A phenylalanine at the end of a β-strand marked the site studied here, on proteinase inhibitor I36 SMPI from Actinosynnema. An 81-residue minibinder was altered one mutant at a time, each compared with the parent, the best design up to that point. All structures, and every gain, loss or tie reported, were computational estimates rather than measurements.

Target sequence, possibly a single domain of the protein: MTTSKPIAALATALLALAAAPGAHAATAVADAPAQATCEFAGTLCLWDRTGFTGTRFTVSPFPPGTATCVDLVEHGWGERARSAVNTSTKTMALFLTDDCTGHPYPVDAGSSQSELNIAANSAWVQ

Starting binder: MKLVKDFEEFIELVKKELKKNKSAYFIVEDEDGNEIIIGYYISKNGIILIIAIDDDKNEKEAAKLKKELEKELKKALKELQ

Modelled complex:
């Protein structure tokens, strides 16, 4: 395990638009919510490349708010996710284990992480 | 996992598997031959929907399939009450 510098070169260009003209009207609600990169509500969205690219694997509790552990290895996604979006209003978590035991790696409500620092094998979704 | 070639077949198969109270996964092809993996599994704590697509090629179709799957899941949950 090498110490990979997270590197500030990851300028997150989350702002899709240059908001120079008319920024007031456009930006009042034009926050770039997590859902802008994953269109499903209440969902943990995982990609197998950094920056929300590659194959996207989404996990949606049903009904919304159902809390459970998802074994990513069972679905062919063991140690595969490299970026994540949580479009829900609740914090979710990734784990090195395949049964949601051990130290949680949180994916906060509404957050986007363009580079995950965990080789996850399970996810607690809610 | 079942290969499914159109929307109506997908819905019919979902209804069948839900009547059996079974988890089910499908590979659905769009018009261009791109695959959407979509399914659900039943756990002790609830139901989990899973969708996998490549490079956002099928986002619109995947969203449509997810909505239809959710409709069928809602119906099934109501009947269990």
């Amino acid at each position: 395990m090498t110490t990979s510098k997270p590197i500030a070169a990851l300028a997150t260009a989350l702002l899709a638009l240059a908001a120079a003209p008319g920024a007031h009207a456009a930006t009042a609600v034009a926050d770039a919510p997590a859902q802008a990169t994953c269109e499903f509500a209440g969902t943990l969205c995982l990609w197998d490349r950094t920056g929300f690219t590659g194959t996207r694997f989404t996990v949606s509790p049903f009904p919304p708010g159902t809390a459970t552990c998802v074994d990513l290895v069972e679905h062919g996604w063991g140690e595969r996710a490299r970026s994540a979006v949580n479009t829900s209003t609740k914090t979710m978590a990734l784990f090195l284990t395949d049964d949601c035991t051990g130290h949680p790696y949180p994916v906060d409500a509404g957050s986007s992480q363009s580079e995950l620092n965990i080789a996850a094998n399970s996810a607690w979704v809610q | 996992m079942k290969l499914v070639k159109d929307f109506e077949e997908f819905i019919e198969l979902v209804k069948k598997e839900l009547k059996k109270n079974k988890s089910a996964y499908f590979i659905v092809e769009d018009e261009d031959g791109n695959e959407i993996i979509i399914g659900y599994y039943i756990s002790k704590n609830g139901i989990i929907l899973i969708i996998a697509i490549d490079d956002d090629k099928n986002e619109k179709e995947a969203a449509k399939l997810k909505k239809e799957l959710e409709k069928e899941l809602k119906k099934a949950l109501k009947e269990l009450q």

The binder's third strand paired with the target's, making backbone hydrogen bonds from I47, L49, I51 and I53 to target F62, S60, T58 and R56, respectively. Its second helix lay over target F40 and F62, the phenylalanine in question.

The first mutant, E70M, replaced a glutamate in that helix which rested against target F62. Computed binding went down sharply. The methionine still met F62, binder K66 gained a hydrogen bond to target S60, and binder I53 lost its side-chain contact with target R56. These small changes did not explain so large a fall.

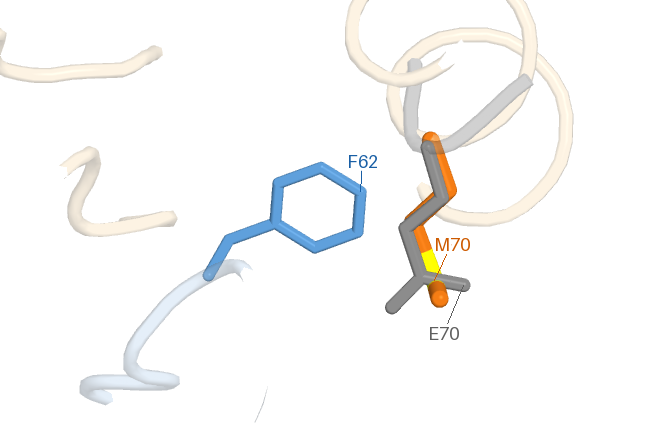
E70M beside target F62, with the old side chain in gray, the new one in orange and target residues in blue. The close-ups each come from a single predicted structure, whose polar contacts are dashed; some don't hold up in repeat predictions, and the text doesn't count them.

E59N altered a glutamate, early in the same helix, that formed a salt bridge with target R56 but also sat near the like charge of target E39. It came out ahead in the prediction and became the parent. N59 made a backbone hydrogen bond to E39, and binder D56 settled against target W47, T53 and G54. Relieving the repulsion may have been worth more than the salt bridge.

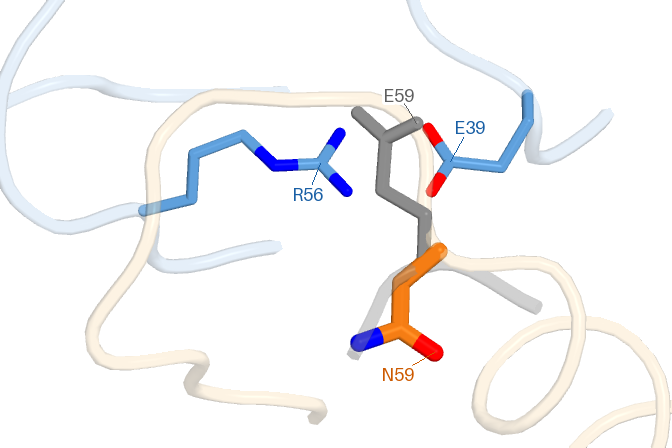
E59N with target E39 and R56.

In I50L/A52L/D56N, the strand residue I50 had lain against target F57 and H75, A52 had only grazed R56 and F57, and the loop residue D56 had hydrogen-bonded to W47 and G54. Predicted binding fell far below the parent's. L50 added target V59, L52 reached T55 and F57, and N56 bonded to W47 and F52, but binder K57 and N58 lost their holds on target R56 and E39. The disturbed loop may have been responsible, though no single swap could be blamed.

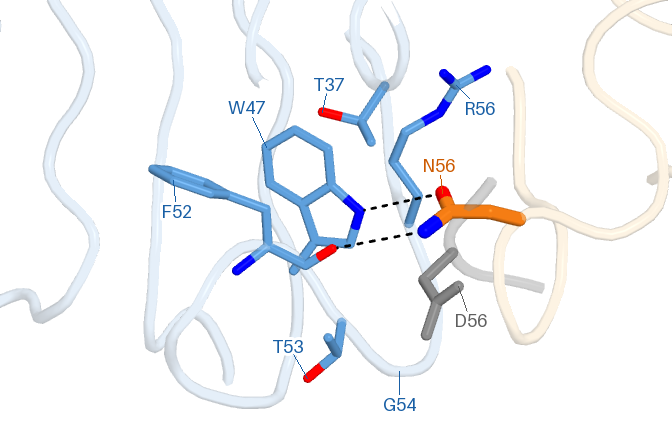
D56N among target T37, W47, F52, T53, G54 and R56.

D56E lengthened the aspartate that sat against target W47, T53 and G54. Computed binding stayed about level, and the parent was retained. The glutamate reached the same residues, suggesting that the loop could accommodate either acid.

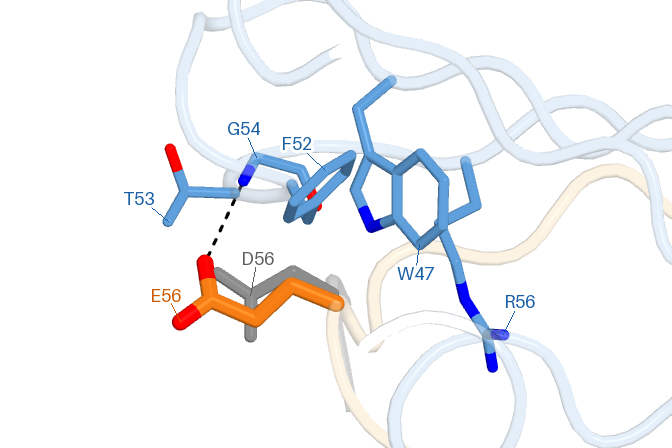
D56E with target W47, F52, T53, G54 and R56.

D54T changed a residue at the end of the pairing strand that only brushed target T55. The mutant came out behind in the prediction. T54 gained a backbone hydrogen bond with target R56, so the contacts offered no clear reason, although losing a negative charge near that arginine may have mattered.

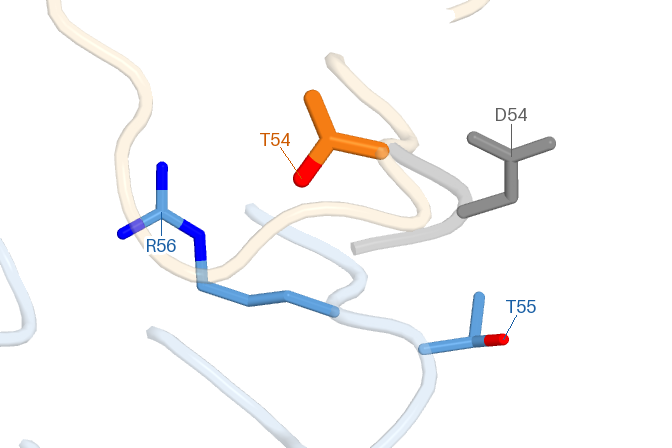
D54T beside target T55 and R56.

A52Q enlarged the strand alanine that lay just within reach of target R56 and F57. Computed binding went down. Q52 touched target T55 and hydrogen-bonded to W77, while binder D56 lost contacts with W47, T53 and G54. The longer side chain had probably made room for itself at the loop's expense.

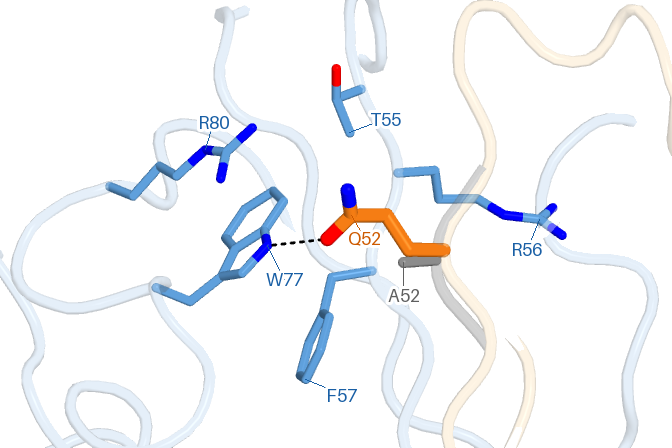
A52Q with target T55, R56, F57, W77 and R80.

K57R/N58I/N59D rewrote the junction of loop and helix, where K57 had made a backbone hydrogen bond to target R56, N58 had met T37 and E39, and N59 had bonded to E39. It finished far behind in the prediction. None of the new residues held a lasting target contact, and the binder shifted, parting I47 from target F62. Lost polar contacts and an acid restored near E39 were both plausible causes.

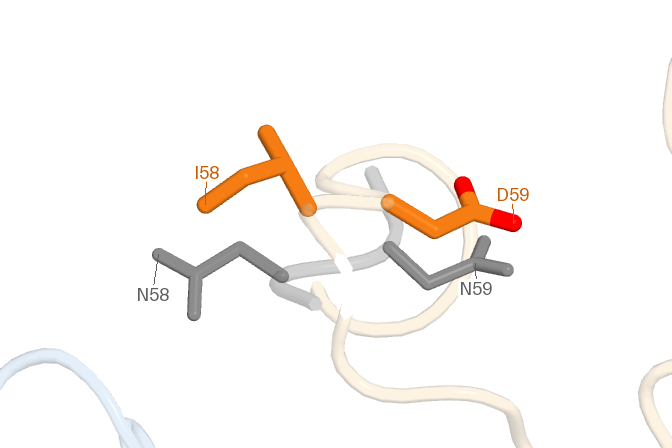
N58I and N59D, with the old binder overlaid on the new pose and no target residue near enough to draw.

L73Q put an amide in place of a helix leucine that leaned on target F62. Predicted binding weakened. Q73 still touched the ring, but the binder moved and I47 lost both its backbone bond and its side-chain contact with F62. A polar group probably covered the aromatic ring less well than leucine had.

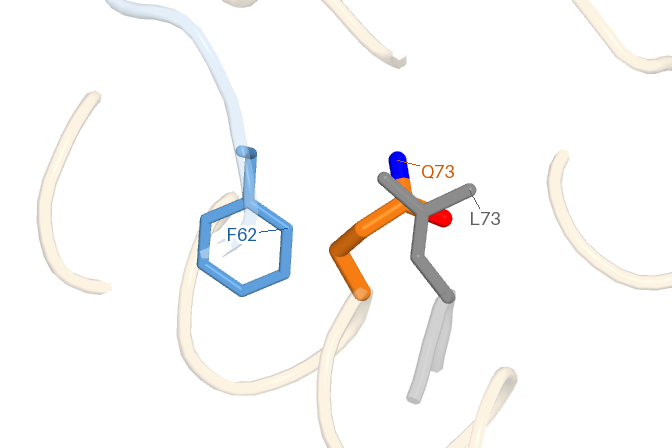
L73Q next to target F62.

N45M/I47L/I48L involved a loop asparagine at the fringe of target T66, A67 and T68, the isoleucine paired with F62, and its neighbour, which lay against V59, T68 and V70. Computed binding went down. The strand slid so that L48 took over F62, L47 turned to T66 and T68, and M45 reached T68 and W124. Binder L49 lost its pairing with target S60 and now met V59 and P61, an arrangement that may have suited these side chains poorly.

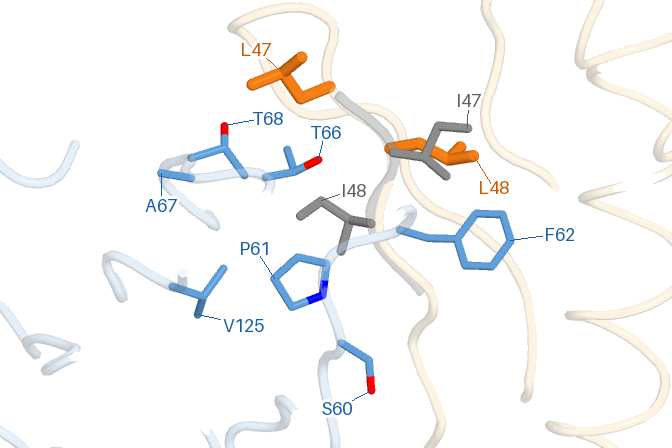
I47L and I48L with target S60, P61, F62, T66, A67, T68 and V125.

L49M replaced the strand leucine that paired with target S60 and rested on F62. The prediction put it far behind the parent. M49 lay among target V59, S60, P61 and T68, with neither the backbone bond nor the F62 contact. Disruption of the strand pairing was the likely cost.

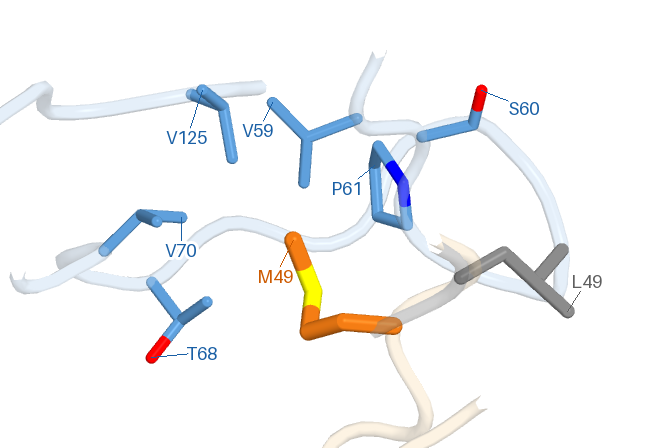
L49M with target V59, S60, P61, T68, V70 and V125, the old binder overlaid on the new pose.

For I50Y/D55E/N59R, the old residues had touched target F57 and H75 (I50), skimmed G54 to R56 (D55) and bonded to E39 (N59). Computed binding dropped steeply. Y50 hydrogen-bonded to H75 and E55 paired with R56, but the binder shifted and I47 left target F62. R59 also placed a positive charge beside target R56. Either that repulsion or the tyrosine's bulk could have contributed.

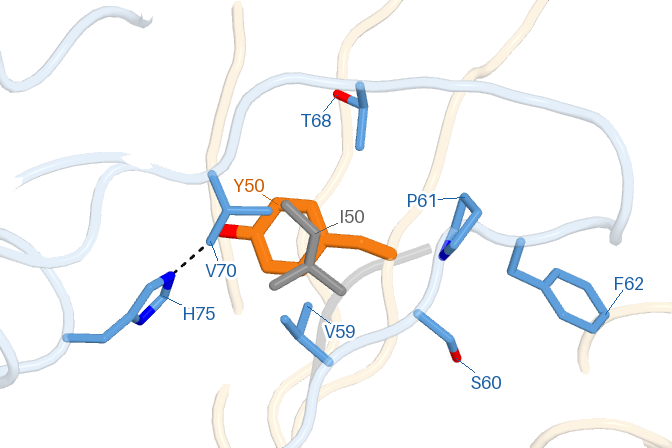
I50Y with target V59, S60, P61, F62, T68, V70 and H75, the old binder overlaid on the new pose.

A52E/I53R/N59H exchanged the alanine near target F57, an isoleucine that touched F40 and paired with R56, and the asparagine bonded to E39. This mutant trailed the parent badly in the prediction. E52 gained a salt bridge to target R80 and a hydrogen bond to W77, but R53 and H59 hardly reached the target, and binder D56 left W47 and T53. The new polar contacts apparently could not repay the lost pairing and packing.

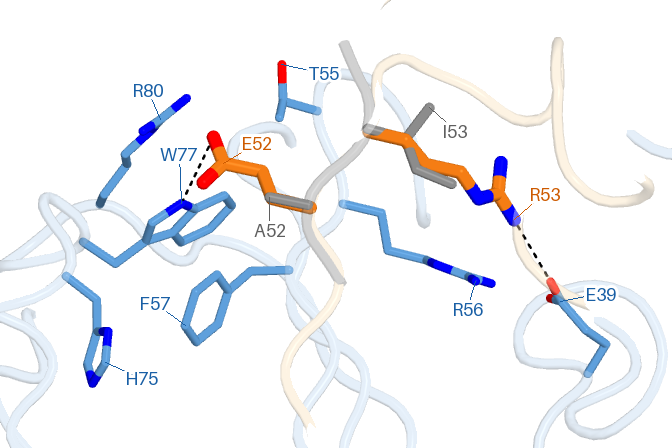
A52E and I53R with target E39, T55, R56, F57, H75, W77 and R80, the old binder overlaid on the new pose.

D56R reversed the charge of the loop residue nestled against target W47, T53 and G54. Computed binding went down. The arginine made only glancing contact with the target, and binder K57 lost its backbone bond to target R56. Since glutamate had been tolerated, the position seemed to prefer an acid, perhaps because of that nearby target arginine.

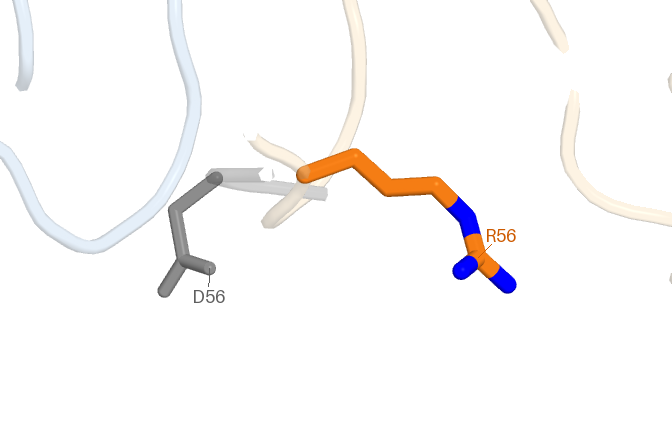
D56R, with the old binder overlaid on the new pose and no target residue near enough to draw.

L49Q/A63L/K66Y changed the leucine at target S60 and F62 along with two helix residues: A63, which scarcely reached E39 and F40, and K66, which lay on F40. It came out ahead in the prediction and became the parent. L63 pressed against E39 and F40, while Y66 covered F40 and hydrogen-bonded to S60. The strand slipped by one residue, so that binder I48, I50, A52 and D54 now paired with target F62, S60, T58 and R56. Q49 lay against target T68 and V70, hydrogen-bonding to T68 and the backbone of C69. These bonds and the fuller cover of F40 may have supported the new register, but the swaps were not tested separately.

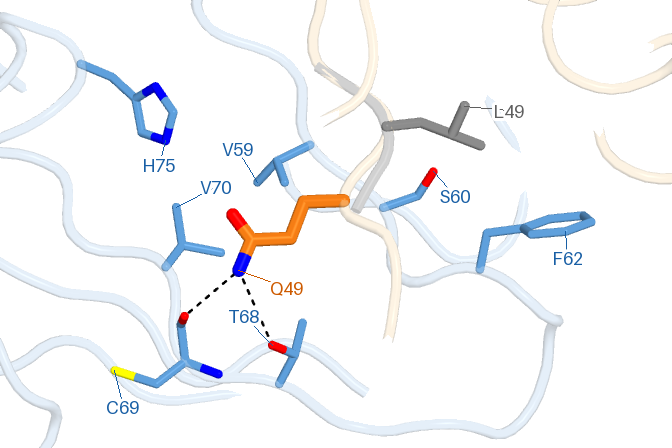
L49Q with target V59, S60, F62, T68, C69, V70 and H75.

D54T was then made in this parent, where D54 formed both a backbone bond and a salt bridge with target R56. Computed binding went down a long way. T54 kept only the backbone bond, and binder Q49 lost its contacts with target C69 and V70. The missing salt bridge probably explained why the swap cost more here than before.

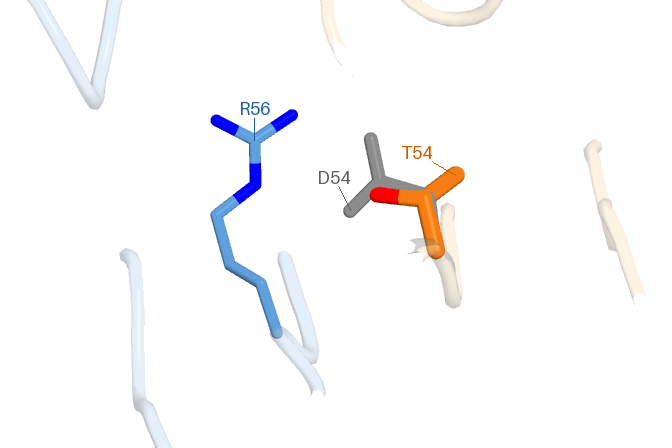
D54T beside target R56.

K74E reversed the charge of a helix lysine lying against target F62. The prediction was essentially unchanged, and the parent stood. E74 also touched the ring, suggesting that this contact depended on the side chain's hydrocarbon stem rather than its charge.

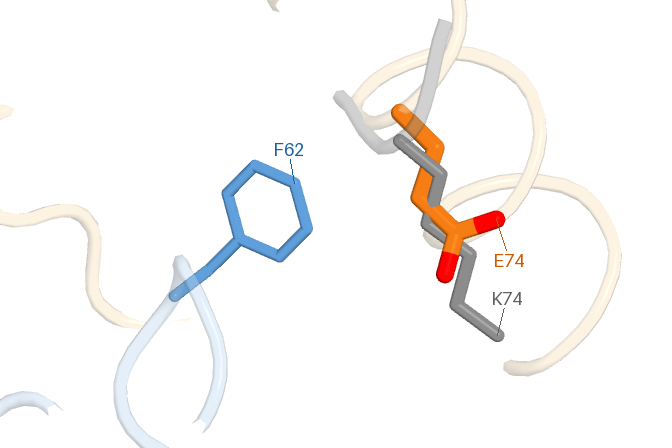
K74E next to target F62.

N45D/D54T/K74E combined those swaps, at the residues facing target R56 and F62, with one at N45, which now had no persistent target contact. It came out behind in the prediction. D45 only grazed target T68, E74 stayed on F62, and T54 again lacked the salt bridge. The single mutants pointed to D54T as the likeliest cause.

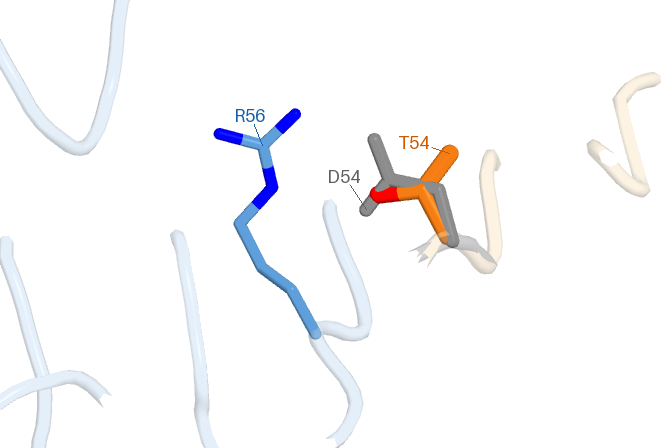
D54T, within the triple mutant, beside target R56.

A52Q was also tried in the new register, where the alanine's backbone paired with target T58. Predicted binding declined. Q52 preserved the pairing, but binder Q49 lost its bonds to target T68 and C69 and its contact with V70. As before, enlarging this position seemed to unsettle contacts elsewhere.

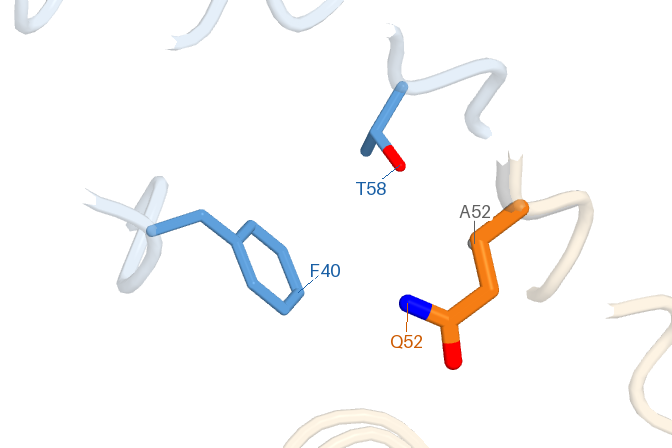
A52Q with target F40 and T58.

The best design overall was therefore L49Q/E59N/A63L/K66Y. It stood far ahead of the starting binder in computed binding, and its interface was predicted with confidence.

Final binder: MKLVKDFEEFIELVKKELKKNKSAYFIVEDEDGNEIIIGYYISKNGIIQIIAIDDDKNNKEALKLYKELEKELKKALKELQ

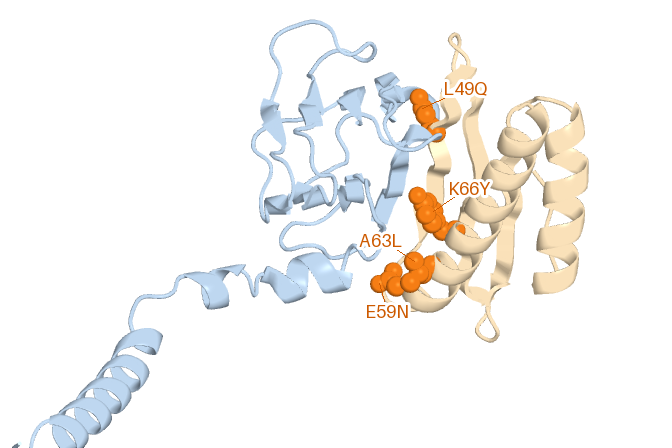
The final complex, with the target in pale blue, the binder in pale orange and the side chains that differ from the start as orange spheres.

Taken together, the predictions favored a binder strand paired along target R56 to F62, through binder positions 48, 50, 52 and 54. They favored a small residue at 52 and an aspartate at 54 to meet target R56. Target F62 was enclosed by binder I48, I50, L73 and L77, with E70 and either lysine or glutamate at 74, while binder I51 and I53 covered target F57, and I51 and Y41 met H75. As a set, the predictions also favored glutamine at 49 for target T68 and C69, with leucine at 63 and tyrosine at 66 over target F40. In the earlier register, they preferred neutral asparagine to glutamate at 59, near target E39, and an acid to arginine at 56. The single swaps to avoid, by the same estimates, were glutamine at 52 or 73, threonine at 54, and methionine at 49 or 70. New side-chain contacts seldom improved computed binding when they came at the cost of the strand pairing or the cover on F62.